The target was a pyridoxamine 5'-phosphate oxidase family protein from Gemmatimonadota.

Target sequence: MQDLLQPARPLWATSQLPPLRTKESPMLCTDFVRIRELDPRDINAILARNLVGRLAFHRDELIDIVPLHYVYADRTIYGRTTTGGKLSGIDPDGTAVAFEVDEVISMTQWCSVLIHGTLQVFPADAEERQNAITAVRRLDRLARRDDPMPDRNQLFRITVDNLIGRAMG

Starting sequence of the 85-residue minibinder: SKEQLKRDKEEDRALLDEVYDLADEAEGMLKNGDLDLAAFRRIADAIERIGKRIKTPSSRSFFDLYFEEIKGMYRKAKRLARARQ

Here is the predicted structure of the unmutated complex.
């Protein structure tokens, strides 16, 4: 008996190579690729090598998500944005946010870091502003600078309250 | 003209790259505990001279931020050097 009229072969089925293992092991019906939690070293590495993340925050009655350029150092996300953007109404004393960074190769090879943190648009003192300026310099060296707006001095930081890293593959 | 603005931005980009390199040098000095105040002053003076050549407003905005950075590094170096006495 063939299949075989099974038009419904799963996407991961016979026409695709198994991801990692395969031939030396006798297989059960399927081997599941498991999602694992990342340790702090892997989380820090993912945050350090990426420059774009997704910020989630409350705006009025909505939850909004925006992509942002960032640099990570010392449990803090730093960046700059234009004055008067979506972040302009954020409470100056800090606002609870989520921030996510990921790397996706395929359905079975990816990693993701979720940050629960506190967003501040204006660092509170001269030394914190200095740290933000230093971090953003590295970002500005890498980013394209086609925007002529002279007020692109709106610095922000997200201090980390909690980190959760997950990966598959 | 559009062509002149494009050339000015490209020239300013090269000037900003020089500023970034100087700021990296000063940052490295602080991280290594090298509190040579005369060296910080020379870096700040070099950055200031580059600033006189910046032509476009967008590049000026970036320059002003990084000139603020070097001045802050100098103040920090002075503070740390005094604390070592």
């Amino acid at each position: 008996m063939q299949d075989l009229l099974q038009p419904a072969r799963p996407l991961w089925a016979t026409s695709q190579l198994p991801p990692l293992r395969t031939k030396e092991s006798p297989m059960l019906c399927t081997d599941f690729v498991r999602i694992r939690e990342l340790d702090p070293r892997d989380i820090n590495a993912i945050l350090a090598r990426n420059l774009v993340g997704r910020l989630a925050f409350h705006r009025d009655e909505l939850i909004d998500i925006v992509p942002l350029h960032y640099v990570y150092a010392d449990r803090t996300i730093y960046g700059r944005t234009t004055t008067g953007g979506k972040l302009s109404g954020i409470d100056p004393d800090g606002t609870a946010v989520a921030f996510e960074v990921d790397e996706v190769i395929s359905m079975t090879q990816w990693c993701s870091v979720l940050i629960h943190g506190t967003l501040q648009v204006f660092p509170a003192d001269a030394e914190e502003r200095q740290n933000a300026i230093t971090a953003v310099r590295r970002l500005d060296r890498l980013a394209r600078r086609d925007d002529p707006m002279p007020d692109r001095n709106q610095l922000f930081r997200i201090t980390v309250d909690n980190l959760i890293g997950r990966a598959m593959g | 003209s559009k062509e002149q603005l494009k050339r000015d931005k490209e020239e300013d980009r090269a000037l900003l790259d020089e500023v970034y390199d100087l700021a990296d040098e000063a940052e490295g000095m602080l991280k290594n505990g090298d509190l040579d105040l005369a060296a910080f002053r020379r870096i700040a003076d070099a950055i200031e001279r580059i600033g006189k050549r910046i032509k476009t407003p967008s590049s000026r905005s970036f320059f002003d931020l990084y000139f603020e950075e070097i001045k802050g590094m100098y103040r920090k170096a002075k503070r740390l050097a005094r604390a070592r006495q």

All structures and binding effects described here were inferred by computation, and none was observed experimentally.

## Round 1: p.Arg13Ala

The p.Arg13Ala variant of the binder was predicted to lose much of its affinity. Arg13, in the binder's first helix, had only grazed the target's Arg141, Ala143 and Arg145, yet with alanine there the complex could not be modelled reliably. Such faint contacts did not explain so large a loss. The starting design remained the incumbent.

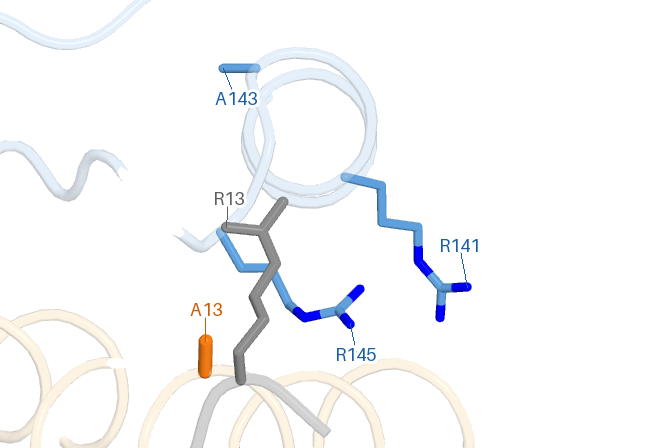
The p.Arg13Ala site near target Arg141, Ala143 and Arg145, with the old side chain gray, the new one orange and target residues blue. Here and below, any dashes link polar atoms that lie close in one sampled model; the text goes by what most predictions agree on, which may be fewer bonds.

## Round 2: p.Ala23Leu

For binding to the target, p.Ala23Leu was computed to be favorable. Ala23, in helix 1, had rested against the target's Arg137, and leucine kept the same partner. Arginine carries a hydrocarbon stalk beneath its charged tip, and the larger nonpolar side chain probably covered more of it. This variant became the incumbent.

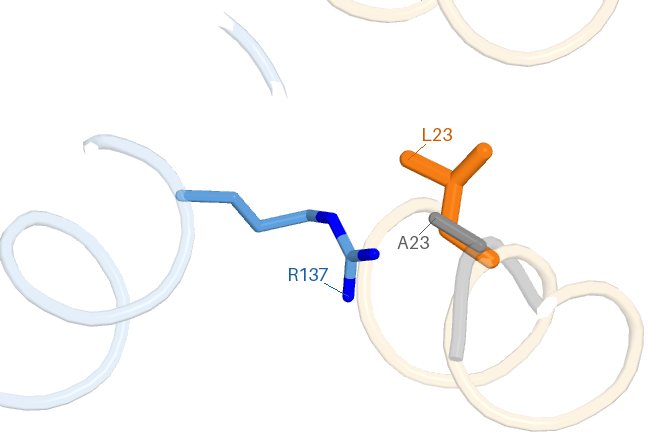
The p.Ala23Leu site beside target Arg137.

## Round 3: p.Arg13Ala with Leu23 in place

Tried again, p.Arg13Ala was predicted to leave the binder about as potent at binding the target as the incumbent. Arg13 had by now formed hydrogen bonds to the backbone of target Ala143 and Arg144, whereas alanine merely brushed Arg144. Those bonds appeared dispensable, and the contrast with round 1 suggested that the cost of a mutation could depend on the rest of the binder. Arg13 was retained.

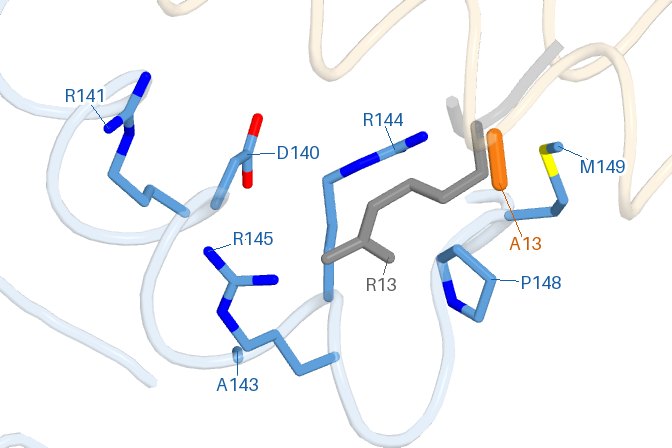
The p.Arg13Ala site with nearby target residues, including Arg141, Ala143 and Arg144.

## Round 4: p.Met73Phe

Judged against the incumbent, p.Met73Phe conferred improved predicted binding. Met73, in helix 3, had made only glancing contact with the target's Gln130 and Arg137. Phenylalanine settled against Gln130, and the binder's Tyr66 gained a hydrogen bond to the backbone of target Arg137. A broad, rigid ring may have met this helical surface better than flexible methionine did. The mutation was carried forward.

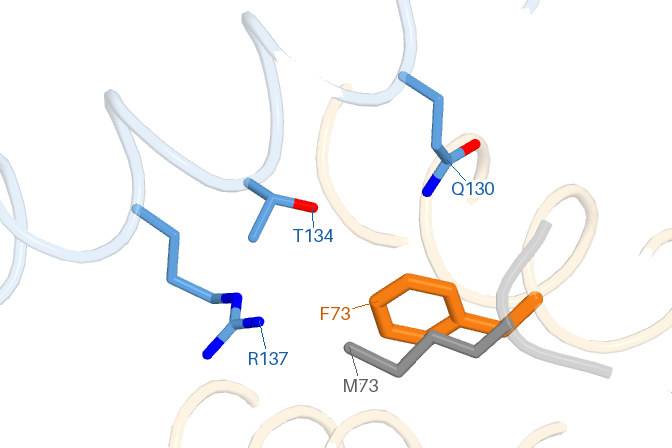
The p.Met73Phe site with target Gln130, Thr134 and Arg137.

## Round 5: p.Phe73Leu

Introducing p.Phe73Leu into the binder lowered its predicted affinity. Where the ring had lain against target Gln130, leucine scarcely reached it. Since methionine had also made little contact, hydrophobicity alone seemed insufficient here, and the size and flat face of phenylalanine probably mattered. Phe73 stayed.

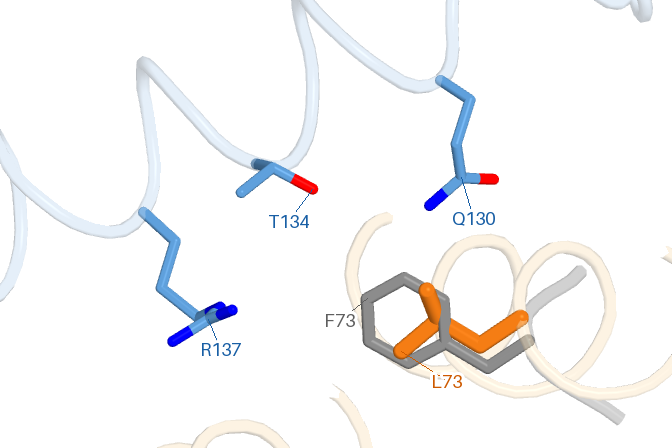
The p.Phe73Leu site with target Gln130, Thr134 and Arg137.

## Round 6: p.Asp24Trp

Following p.Asp24Trp, the modelled complex was far less stable. Asp24, in helix 1, had formed salt bridges with the target's Arg137 and Arg141, while tryptophan found no lasting partner. The disturbance spread: the binder's Tyr20 lost its backbone hydrogen bond to target Arg141, and its Tyr66 lost both contact with target Ile133 and the bond to the Arg137 backbone.

A small carboxylate suited this pair of positive charges. Its removal, the added bulk, or both could have caused the loss. The incumbent kept Asp24.

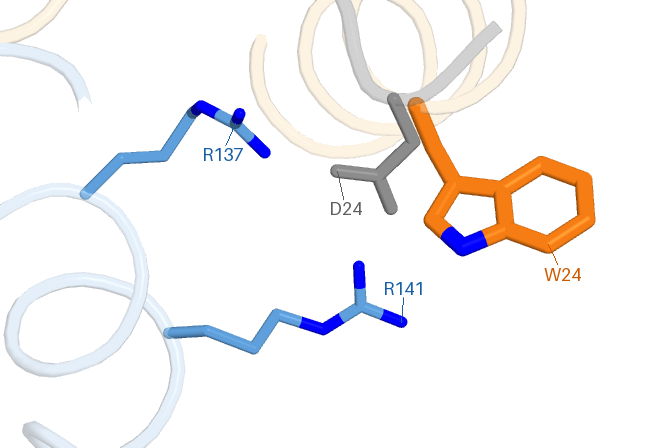
The p.Asp24Trp site with target Arg137 and Arg141.

## Round 7: p.Phe62Lys

The p.Phe62Lys variant was predicted to keep roughly the incumbent's affinity. Phe62, in helix 3, had leaned on the target's Arg80 and Asp140. Lysine still touched Asp140 and added a salt bridge to target Asp147, but it brought a positive charge close to Arg80. Elsewhere, the binder's Arg13 gained a hydrogen bond to the backbone of target Arg141. Attraction and repulsion may have cancelled on this patch of mixed charge, and the mutation was not adopted.

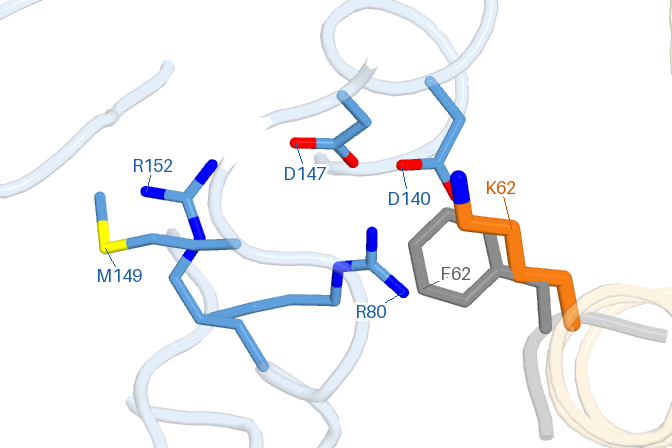
The p.Phe62Lys site with nearby target residues, including Arg80, Asp140 and Asp147.

## Round 8: p.Glu69His

The computed effect of p.Glu69His on binding was strongly unfavorable. Glu69, in helix 3, had lain against the target's Ile133, Thr134 and Arg137. It made a hydrogen bond to Thr134, a salt bridge to Arg137 and a backbone hydrogen bond with target Gln130. With histidine, no dependable binding arrangement emerged. A mostly neutral ring presumably could not replace a carboxylate on a flexible arm. The incumbent was unchanged.

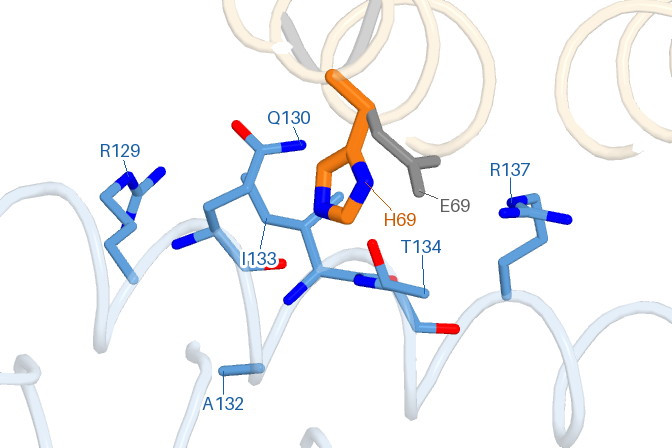
The p.Glu69His variant laid onto the earlier design's pose, near target Gln130, Ile133, Thr134 and Arg137.

## Round 9: p.Glu69Asp

Relative to the incumbent, p.Glu69Asp was expected to render the binder far less potent at binding the target. Again the model could not place the binder with confidence. Aspartate preserved the charge but was one methylene shorter, which suggested that the carboxylate needed glutamate's reach to engage target Thr134 and Arg137. Aspartate's weaker preference for helices may also have contributed. Glu69 was kept.

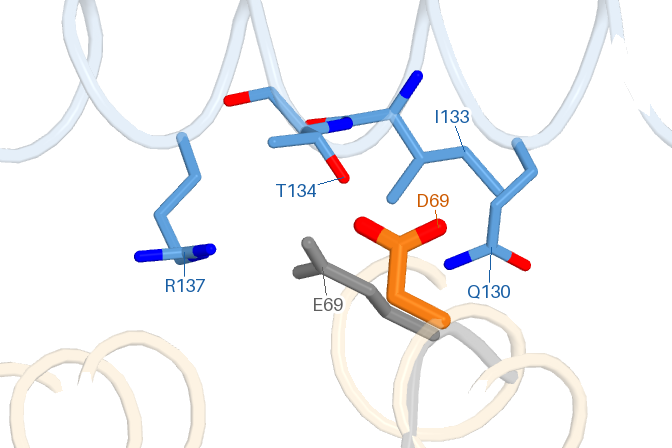
The p.Glu69Asp variant laid onto the earlier design's pose, near target Gln130, Ile133, Thr134 and Arg137.

## Round 10: p.Tyr66Arg

Compared with the incumbent, p.Tyr66Arg conferred improved binding in the prediction. Tyr66, in helix 3, had contacted the target's Ile133 and Arg137, with hydrogen bonds to Asp140 and the Arg137 backbone. Arginine still lay along Arg137, but it formed a salt bridge with Asp140 and a hydrogen bond to the Ile133 backbone. Pairing with Asp140 plausibly outweighed the nearby like charges of target Arg80 and Arg137.

Other contacts shifted too. The binder's Arg13 gained a hydrogen bond to the target's Arg141 backbone, and its Phe62 exchanged target Arg80 for Ala143. Binder Glu27 lost its salt bridge to target Arg138, and binder Phe73 its contact with target Gln130. This variant became the incumbent.

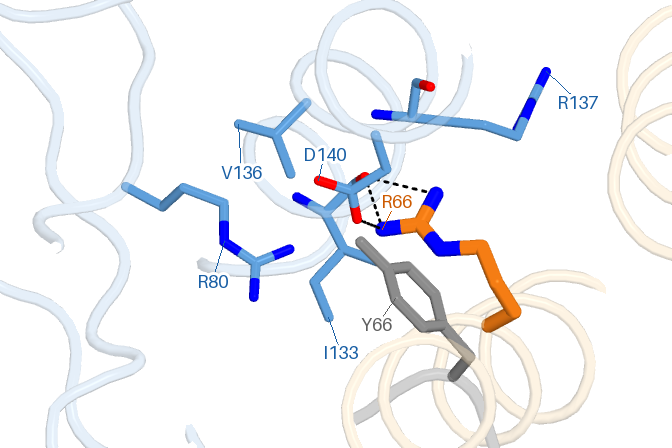
The p.Tyr66Arg site with target Arg80, Ile133, Val136, Arg137 and Asp140.

## Round 11: p.Glu69Ser

Introducing p.Glu69Ser sharply lowered the binder's predicted affinity. Glu69 had kept all its earlier contacts in the new incumbent, but the serine variant yielded no trustworthy model of the complex. Serine could form hydrogen bonds, yet it had neither the charge to pair with target Arg137 nor, probably, the length to cover Ile133 and Thr134. The mutation was discarded.

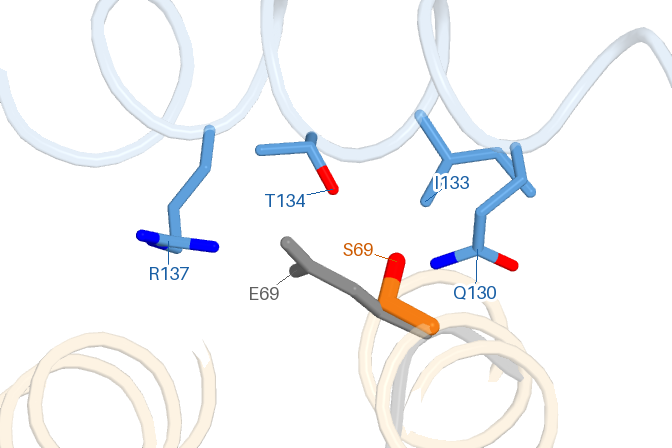
The p.Glu69Ser variant laid onto the earlier design's pose, near target Gln130, Ile133, Thr134 and Arg137.

## Round 12: p.Glu27Asp

Following p.Glu27Asp, the modelled complex was about equally stable. Both acids formed a salt bridge from helix 1 to the target's Arg137. The shortening that had been so costly at binder position 69 was tolerated here, perhaps because this residue supplied a charge without also having to fit closely against the target. The incumbent retained Glu27.

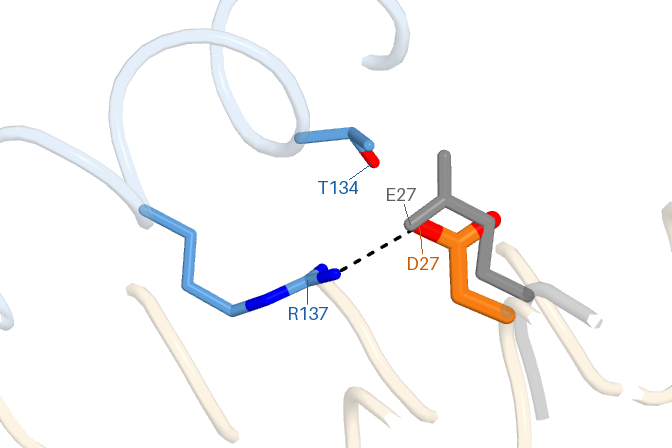
The p.Glu27Asp site with target Thr134 and Arg137.

## Round 13: p.Arg13Lys

The p.Arg13Lys variant largely kept its predicted affinity. Arg13 had been hydrogen-bonded to the backbone of target Arg141 and Ala143, and lysine preserved only the bond to Arg141. In helix 3, the binder's Ser61 gained a hydrogen bond to the backbone of target Pro150. As in round 3, the exact bonding at position 13 seemed to matter little. Arg13 stayed.

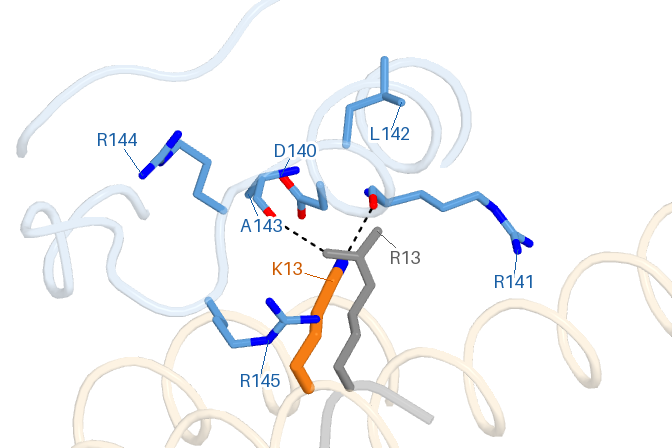
The p.Arg13Lys site beside the target segment from Asp140 to Arg145.

## Round 14: p.Glu69Gln

In the computation, p.Glu69Gln was highly unfavorable for binding. Glutamine kept the contact with target Ile133 and the hydrogen bond to Thr134, but lost the salt bridge to Arg137 and the backbone bond with Gln130.

Contacts along the binder's first helix also changed. Arg13 gave up its bonds to the target's Arg141 and Ala143 backbone and lay against target Arg144, which also paired with binder Asp17. Binder Tyr20 exchanged its backbone bond with target Arg141 for a hydrogen bond to Asp140. These new contacts did not compensate.

Glutamine had offered the length without the charge, and aspartate the charge without the length, so position 69 appeared to need both. The incumbent stood.

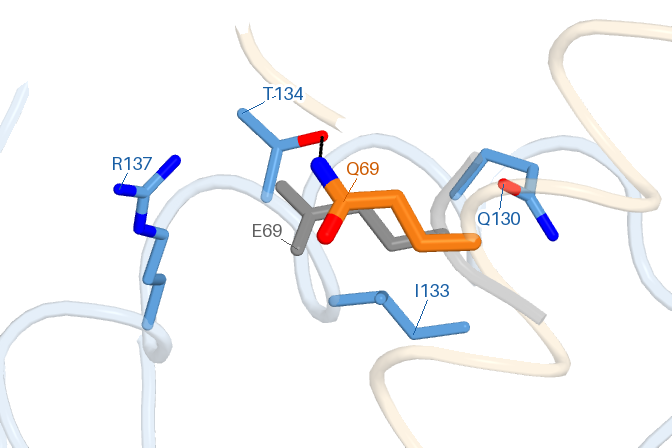
The p.Glu69Gln site with target Gln130, Ile133, Thr134 and Arg137.

## Round 15: p.Ser58Leu

Relative to the incumbent, p.Ser58Leu was expected to leave the binder about equally potent at binding the target. Ser58, in helix 3, had touched Pro148 in a target loop, and leucine touched Pro150 instead. Trading one proline for another apparently added little, and the mutation was not carried forward.

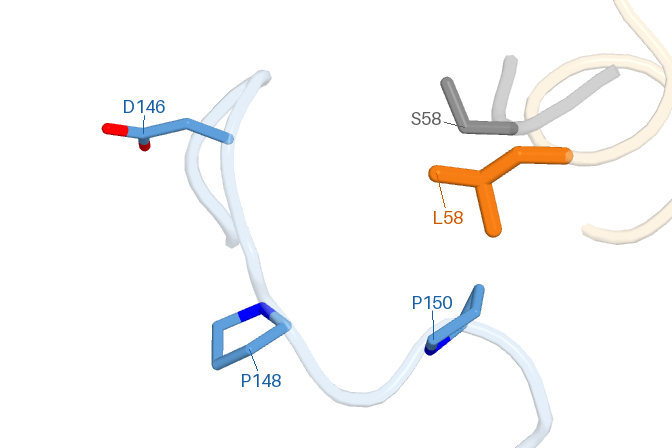
The p.Ser58Leu site with target Asp146, Pro148 and Pro150.

## What the target wanted from a binder

The best design was that of round 10. It combined p.Ala23Leu, p.Met73Phe and p.Tyr66Arg, and was predicted to bind far better than the starting design.

Final sequence: SKEQLKRDKEEDRALLDEVYDLLDEAEGMLKNGDLDLAAFRRIADAIERIGKRIKTPSSRSFFDLRFEEIKGFYRKAKRLARARQ

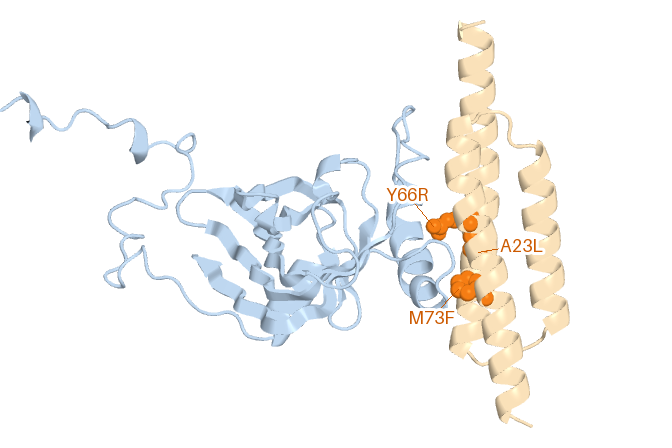
The final complex, with the target pale blue, the binder pale orange and side chains that differ from the start as orange spheres.

The modelled interface centered on an arginine-rich target helix, held by binder helices 1 and 3. The predictions favored acidic side chains facing its arginines, above all glutamate at binder position 69 for Arg137, and aspartate at 24 for Arg137 and Arg141. Either acid served at 27. Arginine was preferred to tyrosine at 66, where it could pair with target Asp140.

Around these charges, the predictions favored leucine at binder position 23, against target Arg137, and phenylalanine at 73, which finally rested on target Thr134. The binder's Tyr20, Asp21, Leu65 and Glu68 also contacted the target, but were never varied.

Binder positions 58 and 62 tolerated the substitutions tried, as did 13 once Leu23 was present. The changes to avoid, by these predictions, were shortening or neutralizing Glu69, replacing Asp24 with a bulky uncharged ring, and exchanging Phe73 for a smaller aliphatic side chain.